Engineer: The target is a VOC family protein from Acidobacteriota.

Target sequence: MSQEPSEMAGFAGPSPGSFCWTEIASTDAAKCKAFYENVFGWKFQDSNATDGAFEYHEYTTGGDYPAGGLYQISKEMFPDGEPPPHFLLYIAVYDVDENARQAVELGGKVIKEPLDIPNTGRMSIIADPTGAMFATFKMAAGGHNG

Starting minibinder sequence: SAQEAIDKMLEYLEKQAEKRGDGDFRDNPGAVMAAISFLSFVEEDKMTDEQKERFAAVLAKFR

This is the structural model for those sequences.
Amino acid sequence: MSQEPSEMAGFAGPSPGSFCWTEIASTDAAKCKAFYENVFGWKFQDSNATDGAFEYHEYTTGGDYPAGGLYQISKEMFPDGEPPPHFLLYIAVYDVDENARQAVELGGKVIKEPLDIPNTGRMSIIADPTGAMFATFKMAAGGHNG
Amino acid sequence: SAQEAIDKMLEYLEKQAEKRGDGDFRDNPGAVMAAISFLSFVEEDKMTDEQKERFAAVLAKFR
């Protein structure tokens, strides 16, 4: 167990163990946006970042920074309905590789082995022992102050 | 088709890998993560061997 409360006091990024990003995979992005805007007051930003490869929108849940992104899945992407529409939560960690090894030791499954995302950080996708999926994330040392 | 959708996301990632030399990747790290997560969910059951090779190759370029 690592005891680093002082680093957390000076830590600029998300606290390890906390959720730091969310993704929504939806079969109808317009309907999904309207639902969350009306029920919870979320705000979505239109994006052309993918140049039409797939629909993608960032959203906020009341803070000054985006909480996550929404992308549209279609029958063409998921012809048998798997995975179904869902949230994927990202959990901040100290070490993505160590957490993946620990997850396997505790009965989890690595869905996507740890990998780097340039200028952003390192991620993995894990299923817990019951099959619930989540991602882990560690911000790159040279990343931007957010 | 499913294959066309997978190919479009792979093409997107391949374009992002080329842009790495442009300096500022922060345009849409969330979209890159979304493409990786979707492709990872479908990799085992929906991708052809050729698509799996393309996916591995593009991720290697991100390193």

Analyst: All structures and binding effects here are model predictions, not experimental findings.

Engineer: The first trial makes Tyr12→Trp, Phe38→Gln and Phe62→Leu in the binder. Is that beneficial, detrimental or neutral?

Analyst: Neutral, as predicted, so the starting design remains the baseline. Trp12 adds hydrogen bonds to the target backbone at Ala49 and Thr50. Gln38 trades contact with target Met77 and Phe78 for hydrogen bonds to Ser74, and Leu62 adds contacts with target Leu115 and Asp116. Gains and losses may cancel.

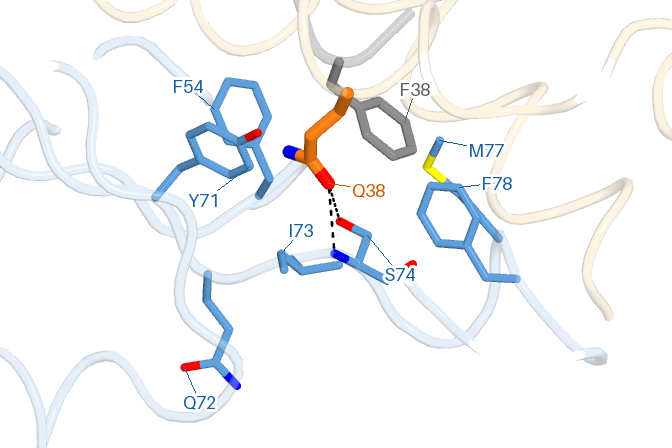
Binder Phe38→Gln, with the old side chain gray, the new one orange and target residues, including Tyr71, Ser74 and Met77, blue. These views use one predicted model apiece and draw its polar contacts as dashes; the text counts only contacts that most of the models share.

Engineer: Is Met9→Ile, in the binder's first helix, a gain or a loss?

Analyst: A predicted gain, and it becomes the baseline. Methionine touches target Phe54 and Met77; isoleucine keeps only Phe54, which binder Ala34 and Phe38 now also reach. The shorter, branched side chain may let the binder close around that ring.

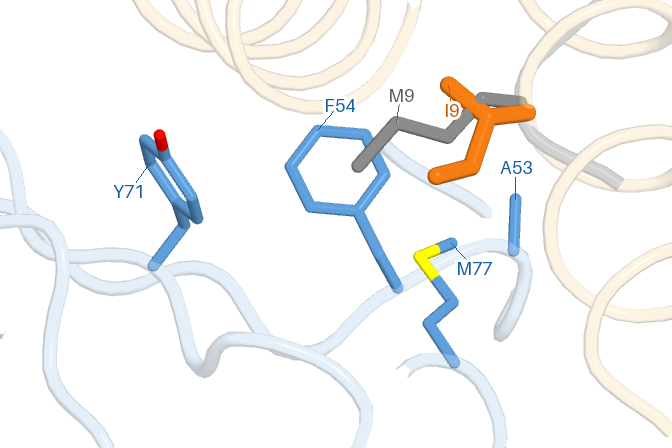
Binder Met9→Ile beside target Phe54 and Met77.

Engineer: Rank Lys8→Ile, Asp27→Ser and Glu43→Gln together against the baseline.

Analyst: The baseline is predicted to bind far more strongly. Binder position 8 still touches target Ala53, and loop position 27 has no lasting contact either way. Gln43 loses the glutamate's salt bridge to target Lys112. That may contribute, but the bridge also disappears in the neutral first trial, so it hardly explains so large a drop.

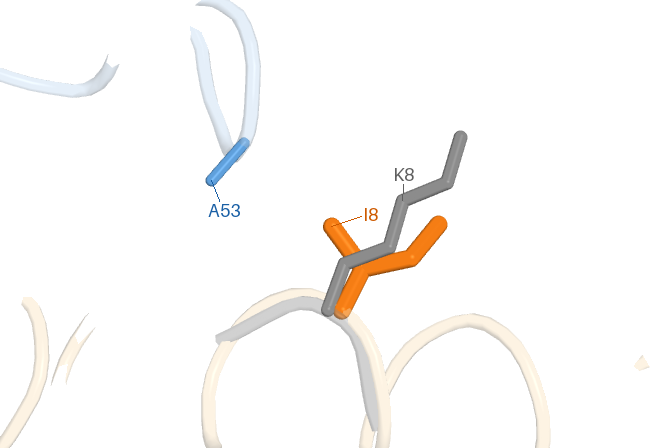
Binder Lys8→Ile beside target Ala53.

Engineer: Does binding rise after Ala34→Leu, in the binder's second helix?

Analyst: No, predicted binding falls sharply. Alanine sits against target Phe54 and Tyr56 while its backbone hydrogen-bonds to Glu23. The leucine variant cannot be placed reliably on the target, which suggests there is no room for the extra bulk.

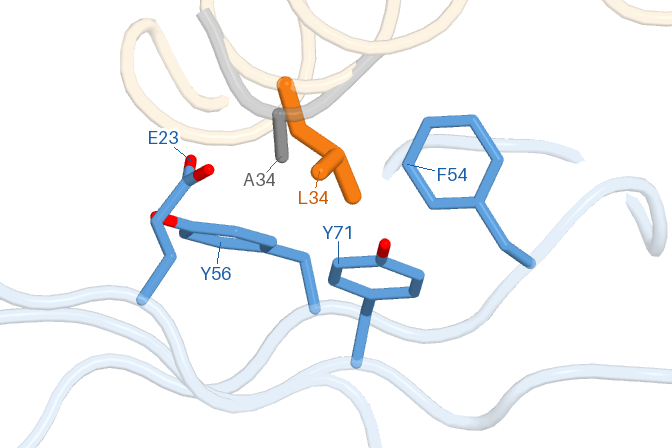
Binder Ala34→Leu with target Glu23, Phe54 and Tyr56.

Engineer: Does Ile6→Leu, in the first helix, hurt or help?

Analyst: It hurts predicted binding. Both side chains touch target Met77, but binder Phe38 loses contact with target Phe54. The different branching may shift nearby packing.

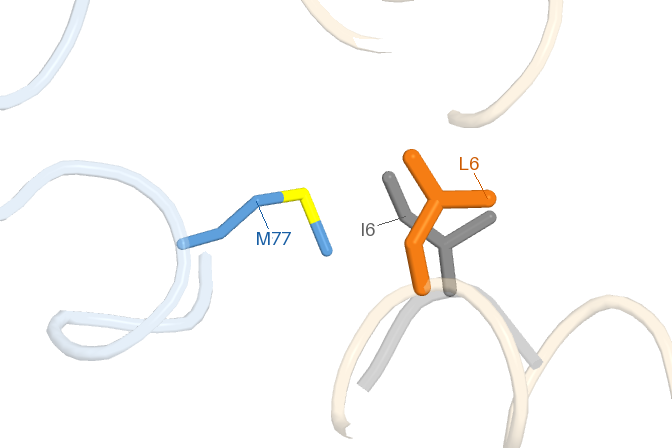
Binder Ile6→Leu beside target Met77.

Engineer: Sort Arg20→Val, Asp27→Arg and Phe41→Leu together: stronger binder, weaker binder or no change?

Analyst: No predicted change, so the baseline stays. Val20 reaches target Pro118, while Arg27 finds no stable partner. Leu41 keeps target Ile73, Pro83 and His86 and adds Tyr71 and Phe78. Binder Ser40 and Glu43 lose hold of target Lys112, possibly offsetting those additions.

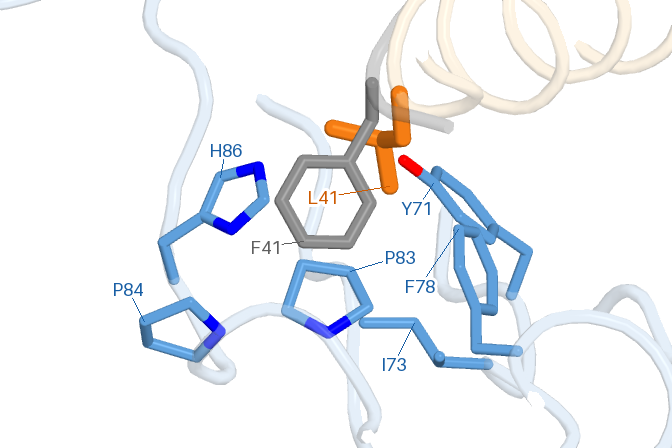
Binder Phe41→Leu among target Ile73, Phe78, Pro83 and His86.

Engineer: Which label fits Pro29→Phe, at the start of the second helix: beneficial, detrimental or neutral?

Analyst: Neutral in the prediction, and proline stays. Phenylalanine keeps the contact with target Thr120 and adds Trp21. A ring apparently fits here without offering an advantage.

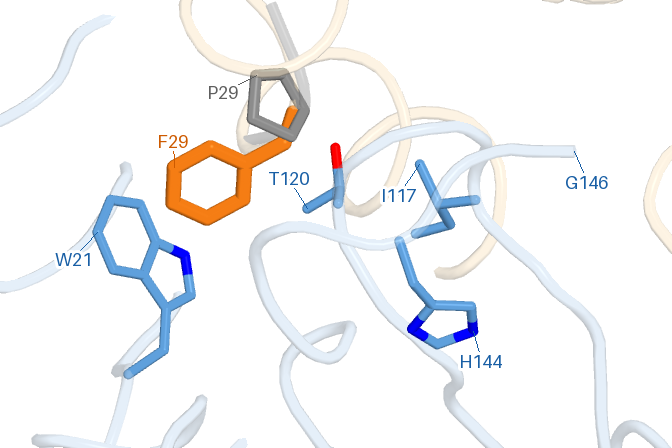
Binder Pro29→Phe near target Trp21 and Thr120.

Engineer: Are Tyr12→Trp, Arg26→Asp and Phe38→Tyr together a gain or a loss?

Analyst: A computed gain, and all three join Ile9 in the baseline. Trp12 keeps target Thr50, Ala53 and Phe54, and adds packing on Ala49 and a hydrogen bond to its backbone. Tyr38 preserves the ring's contacts with target Phe54, Tyr71, Ile73 and Met77, while its hydroxyl bonds to the backbone of Gln72 and Ser74. Binder loop position 26 has no lasting contact before or after. Tyrosine may suit this site by combining polar bonding with the ring that glutamine lacks, but no single substitution can take the credit.

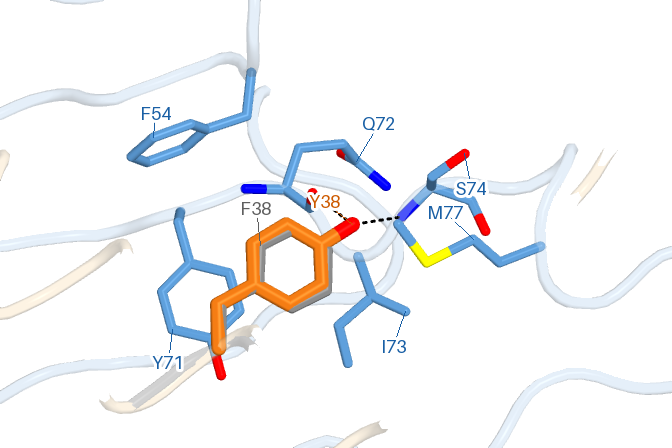
Binder Phe38→Tyr among target Phe54, Tyr71, Gln72 and Ser74.

Engineer: Which binds more strongly, the baseline or a variant with Pro29→Ala, Leu59→Asp and Phe62→Leu?

Analyst: The baseline, by prediction. Ala29 still touches target Thr120. In the binder's third helix, Asp59 leaves target Lys112 for Leu115, while Leu62 loses target Leu115 but keeps Pro118 and the backbone bond to Asp116. This trial alone cannot separate their effects.

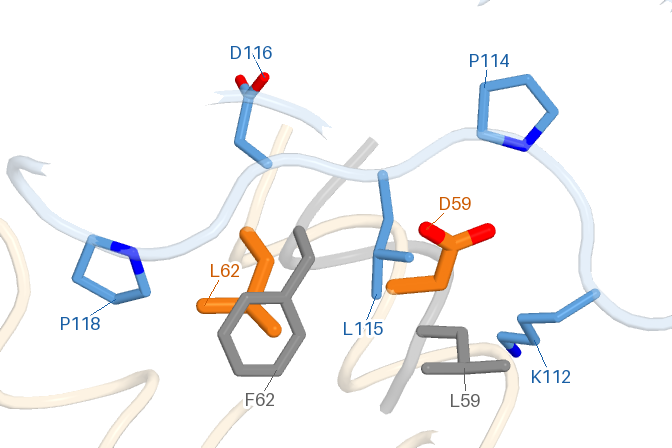
Binder Phe62→Leu and Leu59→Asp near target Lys112, Leu115 and Pro118.

Engineer: Does binding rise with Phe41→Leu, Leu59→Asp and Phe62→Leu?

Analyst: No, modelled binding stays flat, and the baseline holds. Asp59 again moves from target Lys112 to Leu115, and Leu62 keeps only target Pro118. Leu41 again adds target Tyr71 and Phe78. That packing might compensate, though this variant also differs from the previous one by retaining binder Pro29.

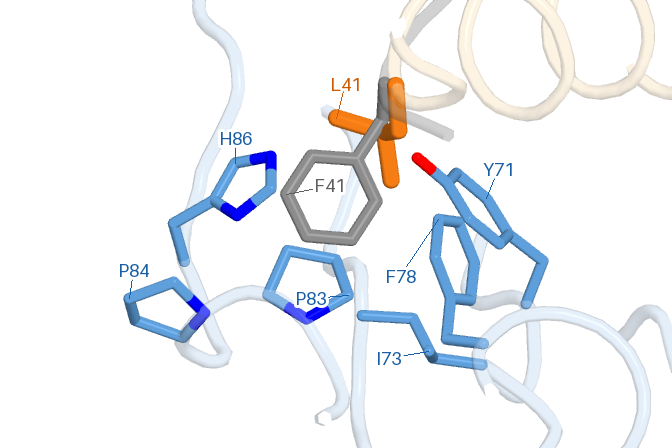
Binder Phe41→Leu with target Tyr71, Ile73, Phe78 and His86.

Engineer: Does Phe62→Leu alone hurt or help?

Analyst: Neither, as computed, so phenylalanine stays. Both residues rest on target Leu115 and Pro118 and make a backbone hydrogen bond with Asp116. A nonpolar side chain seems sufficient, with or without a ring.

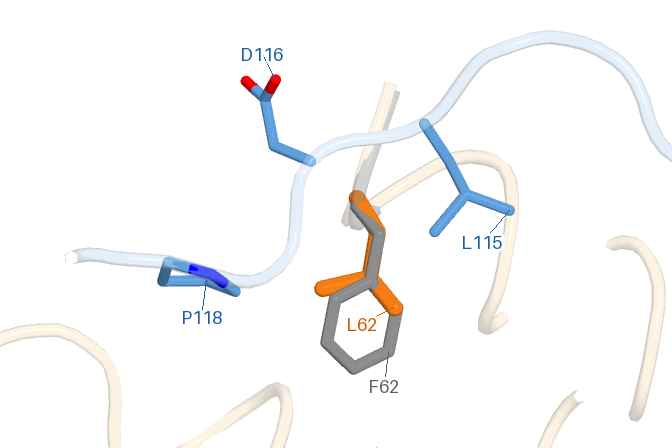
Binder Phe62→Leu beside target Leu115, Asp116 and Pro118.

Engineer: Where does Leu59→Asp alone belong: stronger, weaker or unchanged?

Analyst: It is a weaker predicted binder. Position 59 shifts from target Lys112 to Leu115, and binder Ser40 and Glu43 both lose that lysine. Despite its opposite charge, aspartate forms no salt bridge with it. Leucine probably serves better by covering the lysine's hydrocarbon stem, although the combination containing Leu41 suggests the cost can be offset.

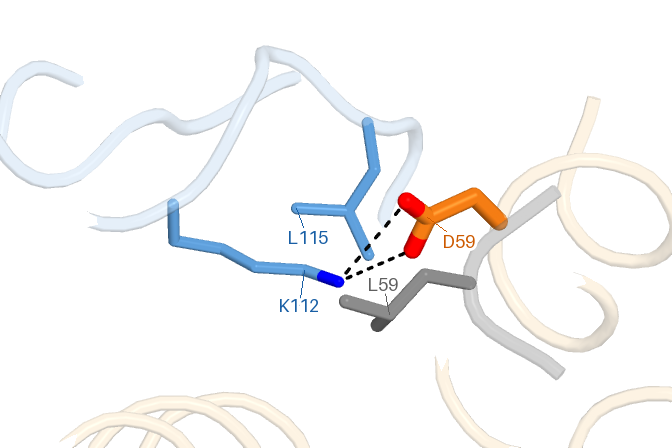
Binder Leu59→Asp beside target Lys112 and Leu115.

Engineer: Label Glu4→His, Trp12→Tyr and Met33→Ile together: beneficial, detrimental or neutral?

Analyst: Detrimental to predicted binding. His4 only grazes target Glu76, where the glutamate has no steady partner. Tyr12 gives up both interactions with target Ala49. In the second helix, Ile33 keeps target Tyr90, Ile117 and Met123 but loses Trp21 and Phe137, perhaps lacking methionine's flexible reach. Either loss could matter.

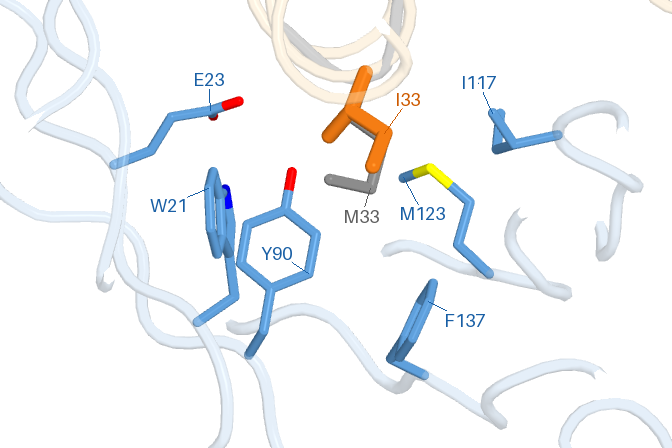
Binder Met33→Ile among target Trp21, Tyr90, Met123 and Phe137.

Engineer: Is Phe41→Tyr a gain or a loss?

Analyst: An expected loss. Tyrosine keeps target His86 and hydrogen-bonds to the backbone of Pro84, but gives up Ile73 and Pro83. Accommodating the hydroxyl may pull the ring away from its nonpolar partners, which leucine retains.

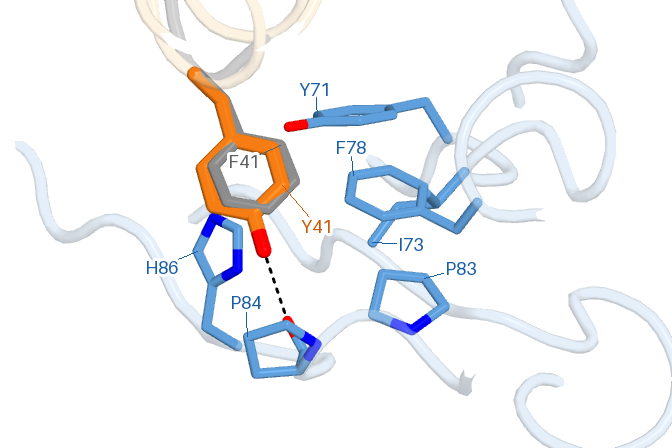
Binder Phe41→Tyr near target Ile73, Pro83, Pro84 and His86.

Engineer: How does Leu59→Ala rank against the baseline?

Analyst: The baseline is modelled as stronger. Where leucine presses on target Lys112, alanine only brushes Lys112 and Leu115. Binder Tyr38 also loses its bond to target Gln72. Together with the aspartate result, this suggests that nonpolar bulk matters at binder position 59.

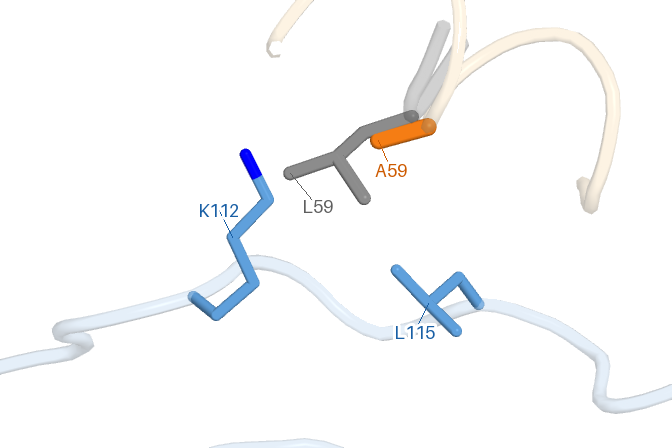
Binder Leu59→Ala beside target Lys112 and Leu115.

Engineer: Does binding rise after Ala2→Gly, Asn28→His and Phe55→His?

Analyst: No, it is predicted to fall. Gly2 exchanges packing on target Met77 for a backbone bond with Glu76. In the binder's loop, His28 keeps target Ala49 but loses the hydrogen bond to Ser47. In the third helix, His55 scarcely reaches target Lys112, which phenylalanine lies against. Any of the three could be responsible.

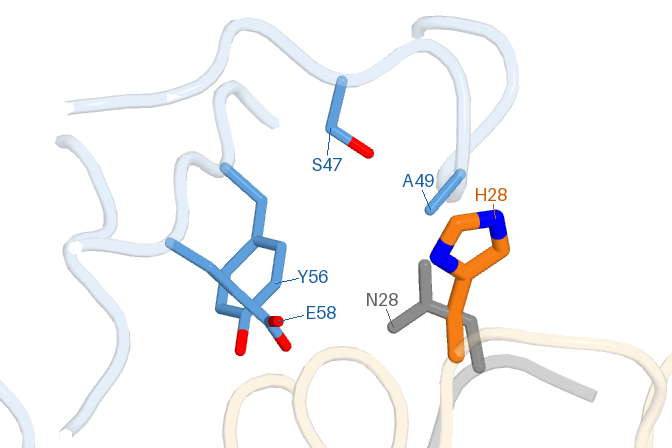
Binder Asn28→His near target Ser47 and Ala49.

Engineer: Which design is best overall?

Analyst: The one carrying Met9→Ile, Tyr12→Trp, Arg26→Asp and Phe38→Tyr. It is predicted to bind far better than the start, with a confidently modelled interface.

Final sequence: SAQEAIDKILEWLEKQAEKRGDGDFDDNPGAVMAAISYLSFVEEDKMTDEQKERFAAVLAKFR

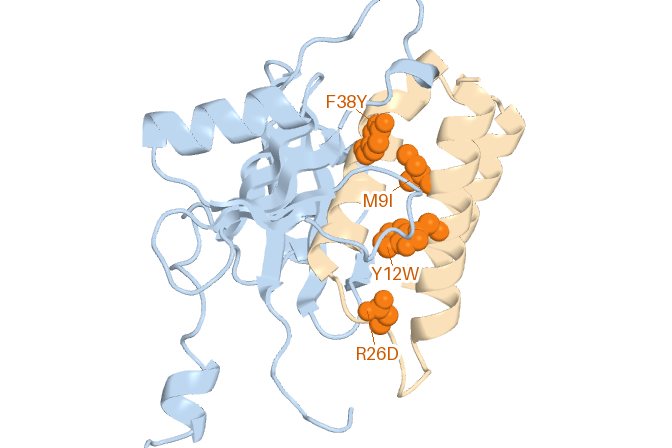
The final complex, with the target pale blue, the binder pale orange and side chains that differ from the start as orange spheres.

Engineer: What does this target want from a binder?

Analyst: The predictions favor close packing around target Phe54, from binder Ile9, a small Ala34, and aromatic residues that also bond to the target backbone, Trp12 and Tyr38. Those two improve the design only as part of a group. Binder Met33 appears to supply a long, flexible side chain for the pocket by target Trp21 and Phe137, and Ile6 is preferred over leucine beside target Met77.

Binder Phe55 and Leu59 give target Lys112 nonpolar cover while binder Glu43 pairs with its charge. Binder position 62 accepts phenylalanine or leucine, as position 41 seems to in combinations. The predictions argue against bulk at binder position 34, a hydroxyl on the ring at 41, and a small or acidic side chain at 59.